# Computed substitution rounds on an antibody Fv against a Halorussus output domain

The target was the Halobacterial output domain-containing protein from Halorussus.

Target sequence: MAITTPPREPDSMPVAERHHPPAASEPLSRTVFAALAGAEGVEPTDLDFELYDYLDPEALDALYRHSSSDEGWSVTFAVRDYEVSVESNGRVAVYEIG

Starting antibody Fv, heavy-chain and light-chain: VH: EVQLVESGGGLVQPGRSLRLSCAASGFTFSDYHMHWVRQVPGKGLEWVSGINSGGGLTGYVKSVKGRFTISRDNAKNSLYLQMNSLRAEDTALYYCVKDNLPYDYYGGLGSWGQGTLVTVSS VL: DIQMTQSPSTLSASVGDRVTITCRASQSNDDNLAWYQQKPGKAPKFLIYKASTLHRGTPSRFSGSGDGTEFSLTISSLQPDDFATYYCLEHYSVVGTFGQGTKVEIK

Modelled complex:
């Protein structure tokens, strides 16, 4: 596996993006996993790593459930060569990191 | 006894940068989530940013995302807030805050420093 | 828009009064609610966490209740030391949201 260090850009575009529906019955971590599969260019069932190896998905899901949305917040964490951003409005964005 | 000592505040012009530091002692720093909370003098409290015990998960209030970066150095028992592209509305007393309970995320914000004042003015 | 709504903004009371402050969360948050007391020029003092658990050193005249979206802080018999501003906090992991505060003043 190669690790790349892309140049810093002022308005970096995500390599994958998903939106977690407001009334979804599925946990947020599933949307995160789907976004990571999109970044890898594979179906979720073909992804060769587990989200659990990088953070506790149940803790992430609990954080999202317990949040207020009117001031807005975001959380950021690294998975392999990606930085994942989750916003209180349900936006999940995946960026390449260097 | 838990001590949290903030530093790095001051007067800066809009658009400039400032780096806050917090020196922690009296507890096992690496076991606790840490936060920055700010307060405009005479106004209410505003949570700004948090970082988990290992440093791998960070959170930000929307108004500072992309401008502020929280970090920690567990070897130095230190918490940091890098504040870029400062605006007048960032003027406040900034508190370093320790979670009440280690590793457990439900216990509220426990110990507070005395704060360091940041003034952003032309 | 939805946020932590704290009421009243100001409360006038006399020593000995029973005082209740309320905090409403925009979404159900179980019992992830804390209360703080702040006096001018000082850092906030931690009073209650998990809606009803008194922090070590909090006087027994303070109590908290609620779950879901409605929470309250009650002072059963107001003392002179209790005139201060009170804040609720919804906090989980690396994210938090404060209410706007309630100033408890002498009548």
């Amino acid at each position: 596996m190669a690790i790349t260090t892309p140049p810093r850009e002022p308005d970096s575009m995500p390599v994958a993006e998903r939106h977690h529906p407001p009334a979804a019955s599925e946990p947020l971590s599933r949307t995160v996993f789907a976004a990571l599969a999109g970044a890898e260019g594979v179906e979720p069932t073909d992804l060769d790593f587990e989200l659990y190896d990088y953070l506790d998905p149940e803790a992430l899901d609990a954080l999202y459930r317990h949040s207020s949305s009117d001031e807005g917040w975001s959380v950021t964490f690294a998975v392999r060569d990606y930085e994942v951003s989750v916003e209180s409005n349900g936006r999940v964005a995946v960026y390449e990191i260097g | 006894e838990v001590q949290l000592v903030e530093s790095g505040g001051g007067l800066v012009q809009p658009g400039r940068s400032l780096r806050l530091s917090c020196a922690a002692s009296g507890f096992t720093f690496s076991d606790y989530h840490m936060h920055w909370v700010r307060q405009v003098p005479g106004k209410g409290l505003e949570w700004v940013s948090g970082i988990n015990s290992g440093g791998g998960l960070t959170g930000y209030v929307k108004s500072v995302k992309g401008r502020f970066t929280i970090s920690r150095d567990n070897a130095k028992n230190s918490l940091y807030l890098q504040m870029n592209s400062l605006r007048a509305e960032d003027t406040a007393l900034y508190y370093c805050v320790k979670d009440n309970l280690p590793y457990d995320y439900y216990g509220g914000l426990g110990s507070w420093g005395q704060g360091t004042l940041v003034t952003v003015s032309s | 828009d939805i946020q932590m709504t704290q009421s009243p903004s100001t409360l006038s009371a006399s020593v000995g009064d029973r005082v209740t402050i309320t905090c409403r969360a925009s979404q159900s948050n179980d019992d992830n609610l804390a209360w703080y007391q702040q006096k001018p020029g000082k850092a906030p003092k931690f009073l209650i966490y998990k809606a009803s658990t008194l922090h070590r050193g909090t006087p027994s005249r303070f109590s908290g209740s609620g779950d879901g979206t409605e929470f309250s802080l009650t002072i059963s018999s107001l003392q002179p030391d209790d005139f201060a501003t009170y804040y609720c906090l919804e906090h989980y992991s690396v994210v938090g949201t404060f209410g706007q505060g309630t100033k408890v003043e002498i009548k």

Structures and outcomes alike were computed, not measured: each effect was inferred by comparing the modelled interface of a variant with that of the design it came from. Residues are numbered sequentially along each chain.

## Round 1: light-chain Asp30Trp and light-chain Ser93Lys

Affinity for the target following Asp30Trp and Ser93Lys, with the starting design as reference, was predicted to decrease sharply. Asp30, in CDR-L1, had only grazed target His66, and Ser93, in CDR-L3, had only grazed target Leu63. The variant gave no reliable modelled complex, so its new contacts could not be read. A charged lysine probably suited the nonpolar surroundings of Leu63 poorly. The starting design remained the incumbent.

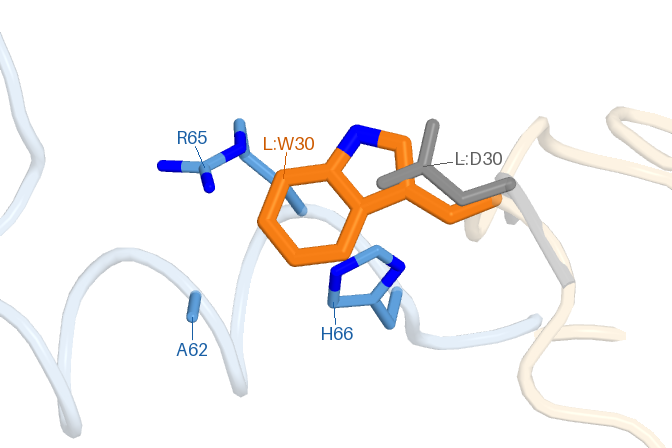
Light-chain Asp30Trp laid onto the earlier design's pose, near target Ala62, Arg65 and His66, with the old side chain in gray, the new one in orange and the target in blue. The close-ups each come from a single predicted structure, whose polar contacts are dashed; the discussion ignores those that don't recur across predictions.

## Round 2: heavy-chain Gly56Ser and light-chain Thr97Lys

The variant carrying Gly56Ser and Thr97Lys was predicted to bind the target about as tightly as the incumbent. In CDR-H2, Ser56 kept the light contacts that Gly56 had made with target Thr76, Phe77 and Ala78. In CDR-L3, Thr97 had rested against target Glu71, whereas Lys97 held no lasting contact. The pose shifted: heavy-chain Thr58 gained a hydrogen bond to Thr76, and light-chain Gln27 lost one to the backbone of Ser67. These changes may have offset each other. Neither substitution was carried forward.

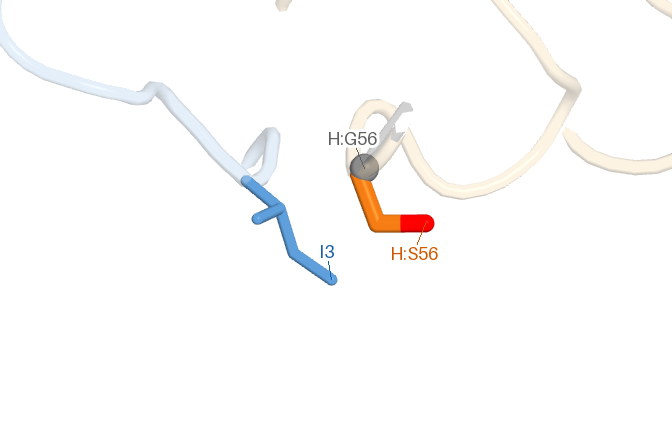
Heavy-chain Gly56Ser, with target Ile3.

## Round 3: heavy-chain Tyr106Asp and light-chain Ser93Leu

What Tyr106Asp and Ser93Leu did to predicted binding, relative to the incumbent, was improve it by a large margin. Position 106, in CDR-H3, touched no target residue before or after. Leu93, by contrast, lay against target Ala59, Leu60 and Leu63, where Ser93 had scarcely reached Leu63. A larger nonpolar side chain plausibly suited this greasy patch, though the pair was not separated.

The pose also moved. Heavy-chain Val61 met target Glu71, light-chain Glu90 met Ser67, and the backbone of light-chain Ser28 bonded to His66. Heavy-chain Lys65 lost its hydrogen bond to Ser85 and its salt bridge with Glu87, and light-chain Gln27 lost its bond to the backbone of Ser67. Both substitutions entered the new incumbent.

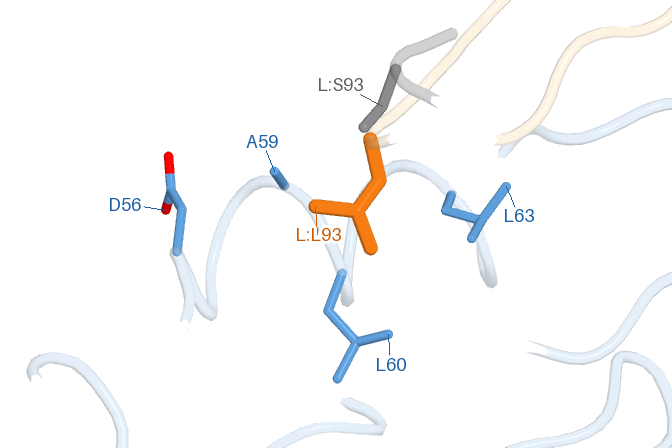
Light-chain Ser93Leu, with target Asp56, Ala59, Leu60 and Leu63.

## Round 4: heavy-chain Gly55Ile, light-chain Val95Pro and light-chain Thr97Asn

The triple variant, by prediction, should bind the target far less tightly than the incumbent. Gly55, in CDR-H2, had lightly touched target Ile3 and Thr4. In CDR-L3, Val95 had sat against Leu63 and Trp73, and Thr97 against Ser69. No dependable complex was modelled for the variant. Isoleucine is much bulkier than glycine and may have crowded the CDR-H2 contact, but the three changes were not isolated. The incumbent stood.

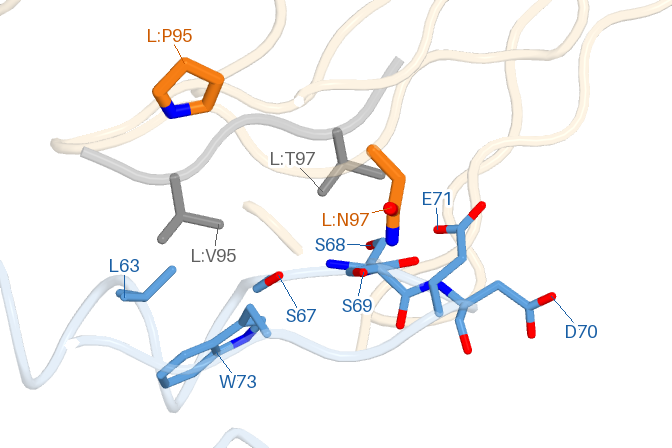
Light-chain Val95Pro and Thr97Asn laid onto the earlier design's pose, with target Leu63, Ser67, Ser68, Ser69, Asp70, Glu71 and Trp73.

## Round 5: heavy-chain Gly55Phe and light-chain Val95Trp

Variant Gly55Phe with Val95Trp, scored against the target: a large predicted loss in affinity. The same two sites were involved, Gly55 beside target Ile3 and Thr4, and Val95 against Leu63 and Trp73. The model again could not place the binder with confidence. Both new side chains were large and aromatic, and their size may have been too great for the space available. The incumbent was unchanged.

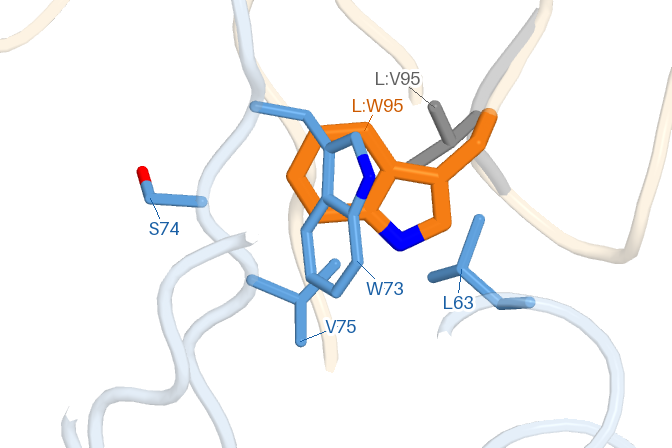
Light-chain Val95Trp laid onto the earlier design's pose, with target Leu63, Trp73, Ser74 and Val75.

## Round 6: heavy-chain Gly55Ile and light-chain Glu90Tyr

With Gly55Ile and Glu90Tyr, the predicted association with the target seemed to deteriorate severely. Glu90, in CDR-L3, had touched target Ser67 and Ser68 and hydrogen-bonded to both the side chain and the backbone of Ser68. No trustworthy pose showed what Tyr90 did instead. Replacing a charged side chain with a bulkier neutral one may have cost those polar contacts, although Gly55Ile was present too. Neither change was kept.

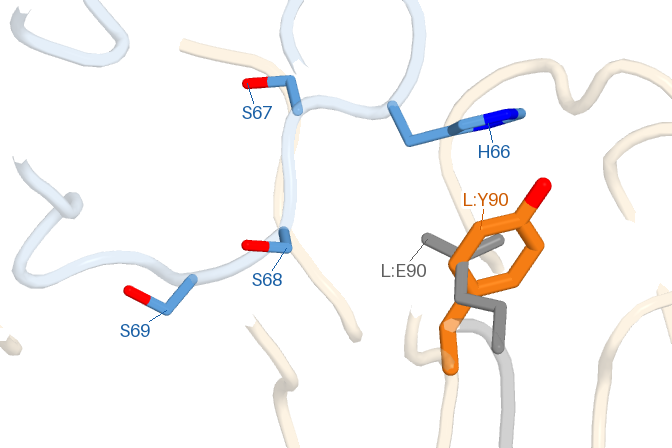
Light-chain Glu90Tyr, with target His66, Ser67, Ser68 and Ser69.

## Round 7: heavy-chain Thr58Ile and light-chain Leu93Tyr

Predicted affinity following Thr58Ile and Leu93Tyr, with the incumbent as reference, was maintained. The CDR-H2 residue at 58 paired with target Thr76 through its backbone, and Ile58 preserved that pairing. Tyr93 kept the contacts of Leu93 with Ala59, Leu60 and Leu63, and added contact with Asp56 and a hydrogen bond to its backbone. Elsewhere, heavy-chain Leu57 reached Leu55 and Val75, and heavy-chain Arg72 paired with Ile3 through the backbone. Why these additions brought no predicted gain is not evident from the contacts. The incumbent was retained.

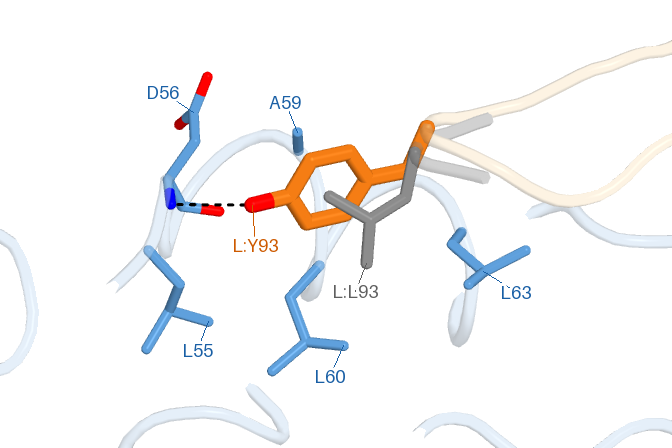
Light-chain Leu93Tyr, with target Leu55, Asp56, Ala59, Leu60 and Leu63.

## Round 8: heavy-chain Gly59Lys and light-chain Tyr92Arg

The variant with Gly59Lys and Tyr92Arg was predicted to bind the target far less tightly than the incumbent. Gly59, in CDR-H2, had brushed target Ser74 and Val75. Tyr92, in CDR-L3, had rested on Ala62, Leu63 and His66. The variant's complex was not modelled reliably. Arginine is charged and lacks tyrosine's aromatic ring, a likely poor exchange beside Ala62 and Leu63. Neither substitution went forward.

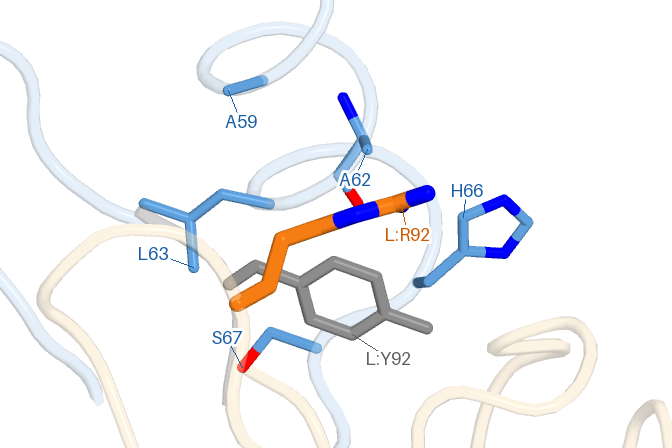
Light-chain Tyr92Arg laid onto the earlier design's pose, with target Ala59, Ala62, Leu63, His66 and Ser67.

## Round 9: light-chain Tyr92Leu and light-chain Leu93Arg

What Tyr92Leu and Leu93Arg did to predicted binding, relative to the incumbent, was reduce it greatly. These neighbours covered adjoining target surface: Tyr92 on Ala62, Leu63 and His66, and Leu93 on Ala59, Leu60 and Leu63. No credible pose was obtained. Arg93 probably placed charge against a nonpolar patch, but the loss of the tyrosine could have mattered as well. The incumbent held its place.

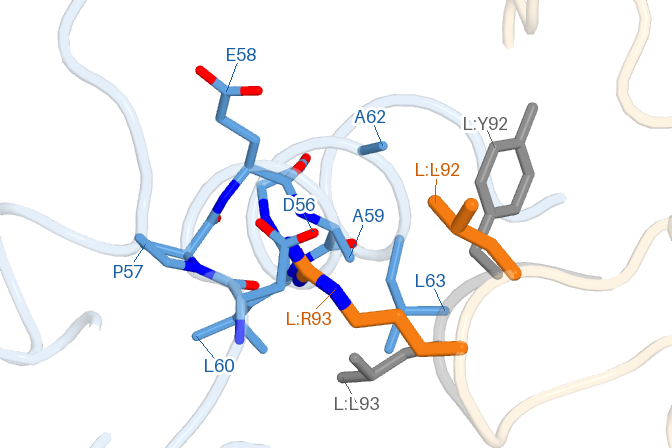
Light-chain Tyr92Leu and Leu93Arg laid onto the earlier design's pose, with target Asp56, Pro57, Glu58, Ala59, Leu60, Asp61, Ala62 and Leu63.

## Round 10: heavy-chain Gly59Asn and light-chain Gln27Asn

The Gly59Asn and Gln27Asn variant, by prediction, should bind the target far less tightly than the incumbent. Gly59 had brushed target Ser74 and Val75. Gln27, in CDR-L1, had touched His66 and Ser67, while its backbone bonded to Ser68. The new contacts remained unknown for want of a reliable model. Asparagine is larger than glycine, so crowding at position 59 is one possible cause. The incumbent did not change.

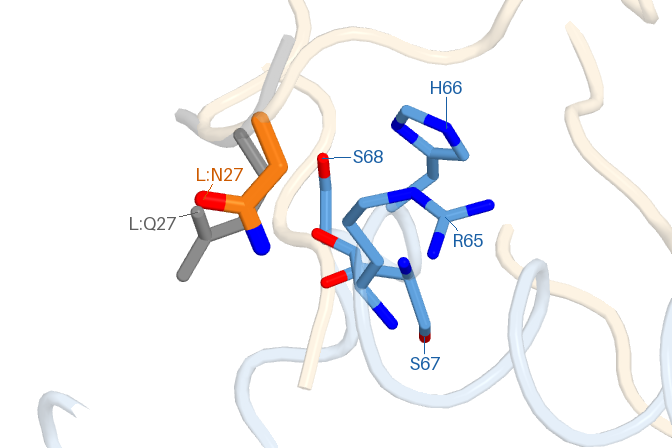
Light-chain Gln27Asn laid onto the earlier design's pose, with target Arg65, His66, Ser67 and Ser68.

## Round 11: heavy-chain Leu57Lys, light-chain Glu90Asp and light-chain Tyr92Val

Variant Leu57Lys with Glu90Asp and Tyr92Val, scored against the target: a large predicted loss in affinity. Leu57, in CDR-H2, had lain on target Phe77. Glu90 had held Ser68 by hydrogen bonds and touched Ser67, and Tyr92 had covered Ala62, Leu63 and His66. The modelled complex was too uncertain to show replacements. Lysine's charge was probably unwelcome beside Phe77, though any of the three changes could have contributed. All were dropped.

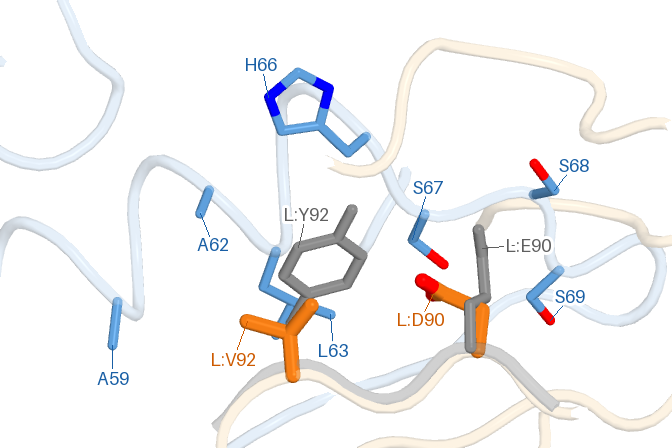
Light-chain Glu90Asp and Tyr92Val laid onto the earlier design's pose, with target Ala59, Ala62, Leu63, His66, Ser67, Ser68 and Ser69.

## Round 12: heavy-chain Gly56Asn, heavy-chain Leu101Phe and light-chain His91Gln

With Gly56Asn, Leu101Phe and His91Gln, the predicted association seemed to improve plainly. In CDR-H2, Gly56 had only skimmed target Ile3, Thr76, Phe77 and Ala78, whereas Asn56 paired with Ala78 through the backbone. Position 101 in CDR-H3 and position 91 in CDR-L3 had no lasting target contact before or after.

Light-chain Ser26 gained hydrogen bonds to Ser68 and the backbone of His66, and light-chain Tyr92 extended to Ser67, while the Ser28 backbone lost its bond to His66. The added polar contacts may have helped, but no single substitution can be credited. All three joined the incumbent.

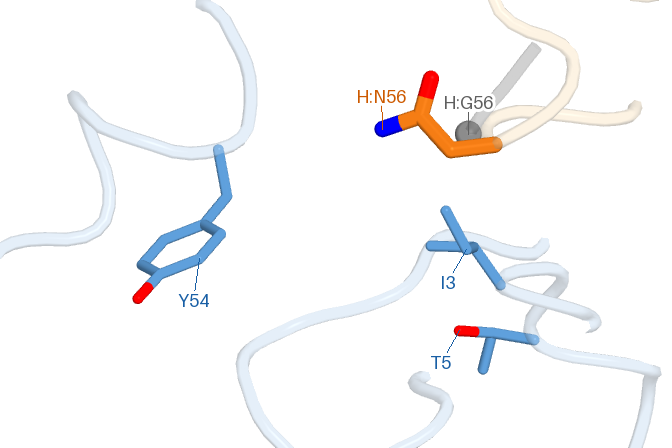
Heavy-chain Gly56Asn, with target Ile3, Thr5 and Tyr54.

## Round 13: heavy-chain Asp99Gly and heavy-chain Gly110Asp

Predicted affinity following Asp99Gly and Gly110Asp, with the incumbent as reference, plainly increased. Both positions lay in CDR-H3, and neither touched the target before or after. The one recorded change was a new contact between heavy-chain Leu57 and target Leu55. That offers little explanation, and the separate contributions are unknown. Both substitutions were carried forward.

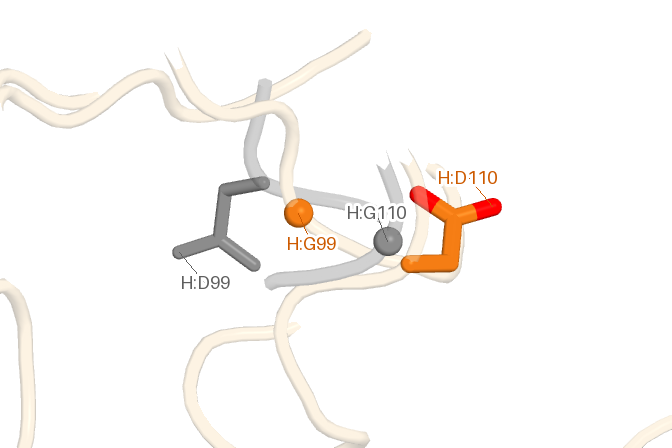
Heavy-chain Asp99Gly and Gly110Asp, with no target residue close enough to be drawn.

## Round 14: light-chain Leu93Val and light-chain Val95Leu

The variant with Leu93Val and Val95Leu was predicted to bind the target far less tightly than the incumbent. Leu93 had covered target Ala59, Leu60 and Leu63, and Val95 had sat on Leu63 and Trp73. No firm pose emerged. All the side chains involved were nonpolar, so a mismatch of size is a more likely cause than polarity. The incumbent kept Leu93 and Val95.

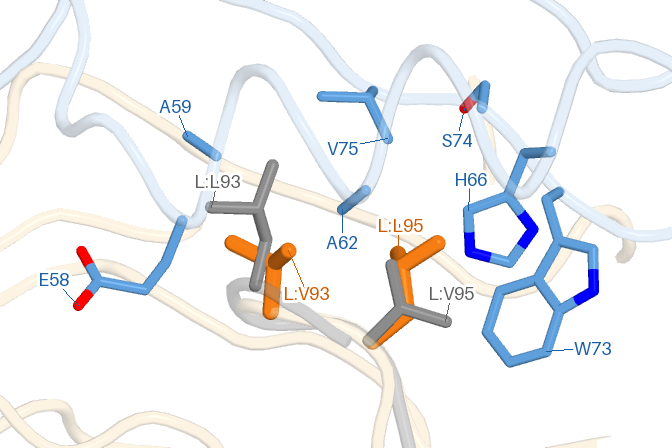
Light-chain Leu93Val and Val95Leu, with target Glu58, Ala59, Ala62, His66, Trp73, Ser74 and Val75.

## Round 15: heavy-chain Leu57Val and light-chain Tyr92Pro

What Leu57Val and Tyr92Pro did to predicted binding, relative to the incumbent, was reduce it greatly. Val57 retained the contacts of Leu57 with target Leu55 and Phe77. Pro92 kept Leu63 and His66 but lost Ala62 and Ser67. Light-chain Glu90 lost both hydrogen bonds to Ser68, and light-chain Met4 left the same residue.

New contacts did form: heavy-chain Lys65 bonded to Ser74, Ser71 met Thr4, and Tyr105 met Ala59. They evidently did not compensate. Losing the large aromatic ring at 92 was a plausible contributor. The incumbent stayed in place.

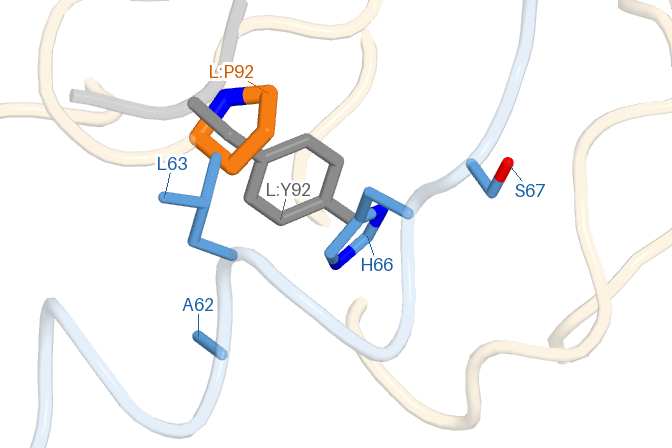
Light-chain Tyr92Pro, with target Ala62, Leu63, His66 and Ser67.

## Round 16: heavy-chain Gly54Leu and light-chain Thr97Ser

The Gly54Leu and Thr97Ser variant, by prediction, should bind the target less tightly than the incumbent. Position 54, in CDR-H2, had no lasting target contact with either residue. Ser97 still rested against target Ser69, as Thr97 had. The contacts therefore do not explain the loss. Neither substitution was adopted.

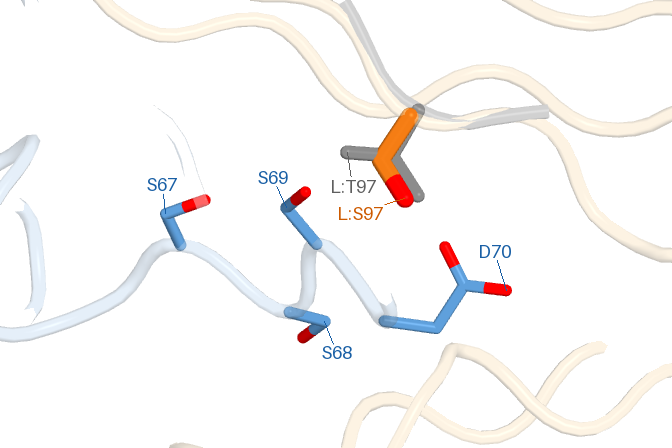
Light-chain Thr97Ser, with target Ser67, Ser68, Ser69 and Asp70.

## Round 17: light-chain Asn29Gly and light-chain Tyr92Phe

Variant Asn29Gly with Tyr92Phe, scored against the target: a plain predicted loss in affinity. Position 29, in CDR-L1, touched no target residue before or after. Phe92 kept Ala62, Leu63 and His66 but lost Ser67. Nearby, light-chain Gln3 lost Asp70, Glu90 lost its bond to the Ser68 backbone, and Leu93 lost Leu63. Phenylalanine keeps the ring but lacks tyrosine's polar hydroxyl, which may have mattered near Ser67. The incumbent was left as it was.

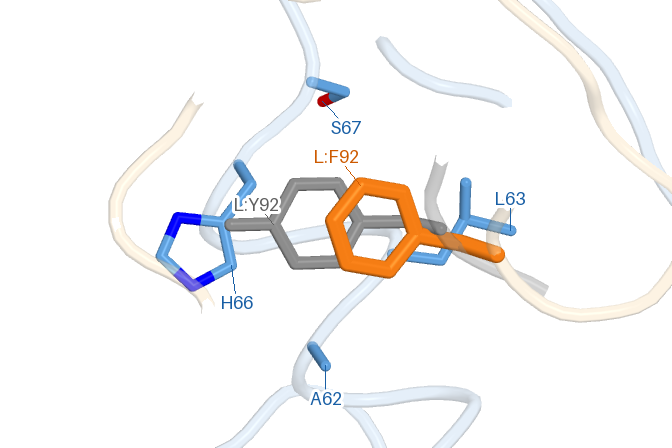
Light-chain Tyr92Phe, with target Ala62, Leu63, His66 and Ser67.

## Round 18: light-chain Glu90Asn and light-chain Tyr92Ile

With Glu90Asn and Tyr92Ile, the predicted association seemed to deteriorate severely. Asn90 lost every lasting target contact, including both hydrogen bonds to Ser68. Ile92 kept Ala62, Leu63 and His66 but not Ser67. Light-chain Ile2 gained His66, while Gln3 lost Asp70, Met4 lost Ser68 and Leu93 lost Leu63. Asparagine is shorter and uncharged, which may have left Ser68 poorly engaged. Neither substitution was accepted.

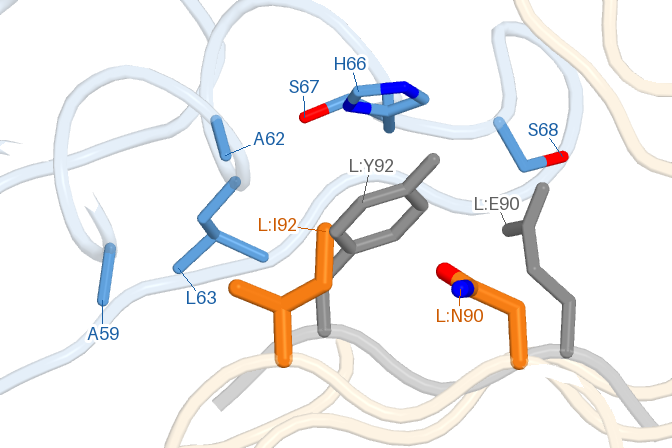
Light-chain Glu90Asn and Tyr92Ile, with target Ala59, Ala62, Leu63, His66, Ser67 and Ser68.

## Final design

The best design overall was the incumbent from round 13, predicted to bind far more tightly than the start. It carried heavy-chain Gly56Asn, Asp99Gly, Leu101Phe, Tyr106Asp and Gly110Asp, with light-chain His91Gln and Ser93Leu.

Final heavy-chain and light-chain: VH: EVQLVESGGGLVQPGRSLRLSCAASGFTFSDYHMHWVRQVPGKGLEWVSGINSGGNLTGYVKSVKGRFTISRDNAKNSLYLQMNSLRAEDTALYYCVKGNFPYDYDGGLDSWGQGTLVTVSS VL: DIQMTQSPSTLSASVGDRVTITCRASQSNDDNLAWYQQKPGKAPKFLIYKASTLHRGTPSRFSGSGDGTEFSLTISSLQPDDFATYYCLEQYLVVGTFGQGTKVEIK

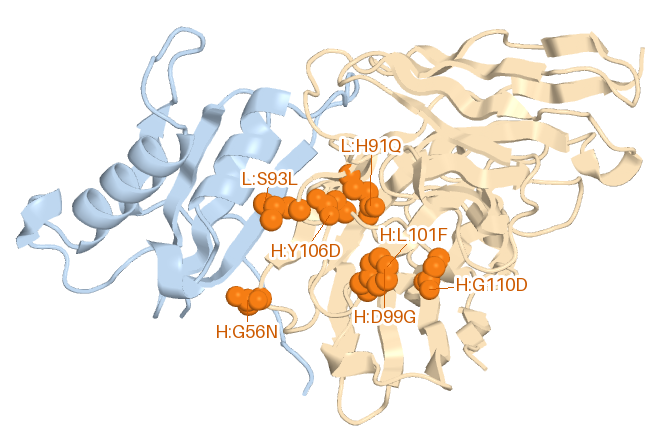
The whole final complex, with the target in pale blue, the binder in pale orange and the side chains that differ from the start as orange spheres.

## What this target wants from a binder

The predictions favored a light-chain CDR-L3 that is nonpolar and aromatic where it meets target Ala59, Leu60, Ala62, Leu63 and Trp73. Position 92 favored tyrosine: every replacement tried there came with a predicted loss, smallest with phenylalanine, though always alongside another change. Position 93 favored leucine, with tyrosine apparently tolerated; lysine, arginine and valine all appeared in losing combinations. Position 95 favored valine, since proline, tryptophan and leucine each accompanied a large loss.

Beside this patch, light-chain position 90 favored glutamate, which engaged target Ser68. Tyrosine, aspartate and asparagine all came with large losses, again never alone. Position 97 gave a mixed picture: lysine was neutral in the starting context, while asparagine and serine appeared in losing combinations.

On the heavy-chain side, backbone pairing with the target strand carried much of the interface, through Asn56, Thr58, Tyr60 and Lys62. Position 58 tolerated isoleucine, consistent with a contact made by the backbone. Glycine looked safest at 55 and 59, where every larger residue tried came with a large loss, and leucine at 54 with a plain one. Position 56 was more permissive. A nonpolar residue at 57 suited target Leu55 and Phe77, and Lys65 offered a charge match to Glu87, though position 65 was never varied.

The CDR-H3 changes at 99, 101, 106 and 110 accompanied predicted gains without touching the target, so they are worth keeping together but not worth copying as contact rules. The predictions advise against charge on the nonpolar patch, bulk at the CDR-H2 glycines, and loss of Tyr92 or Glu90.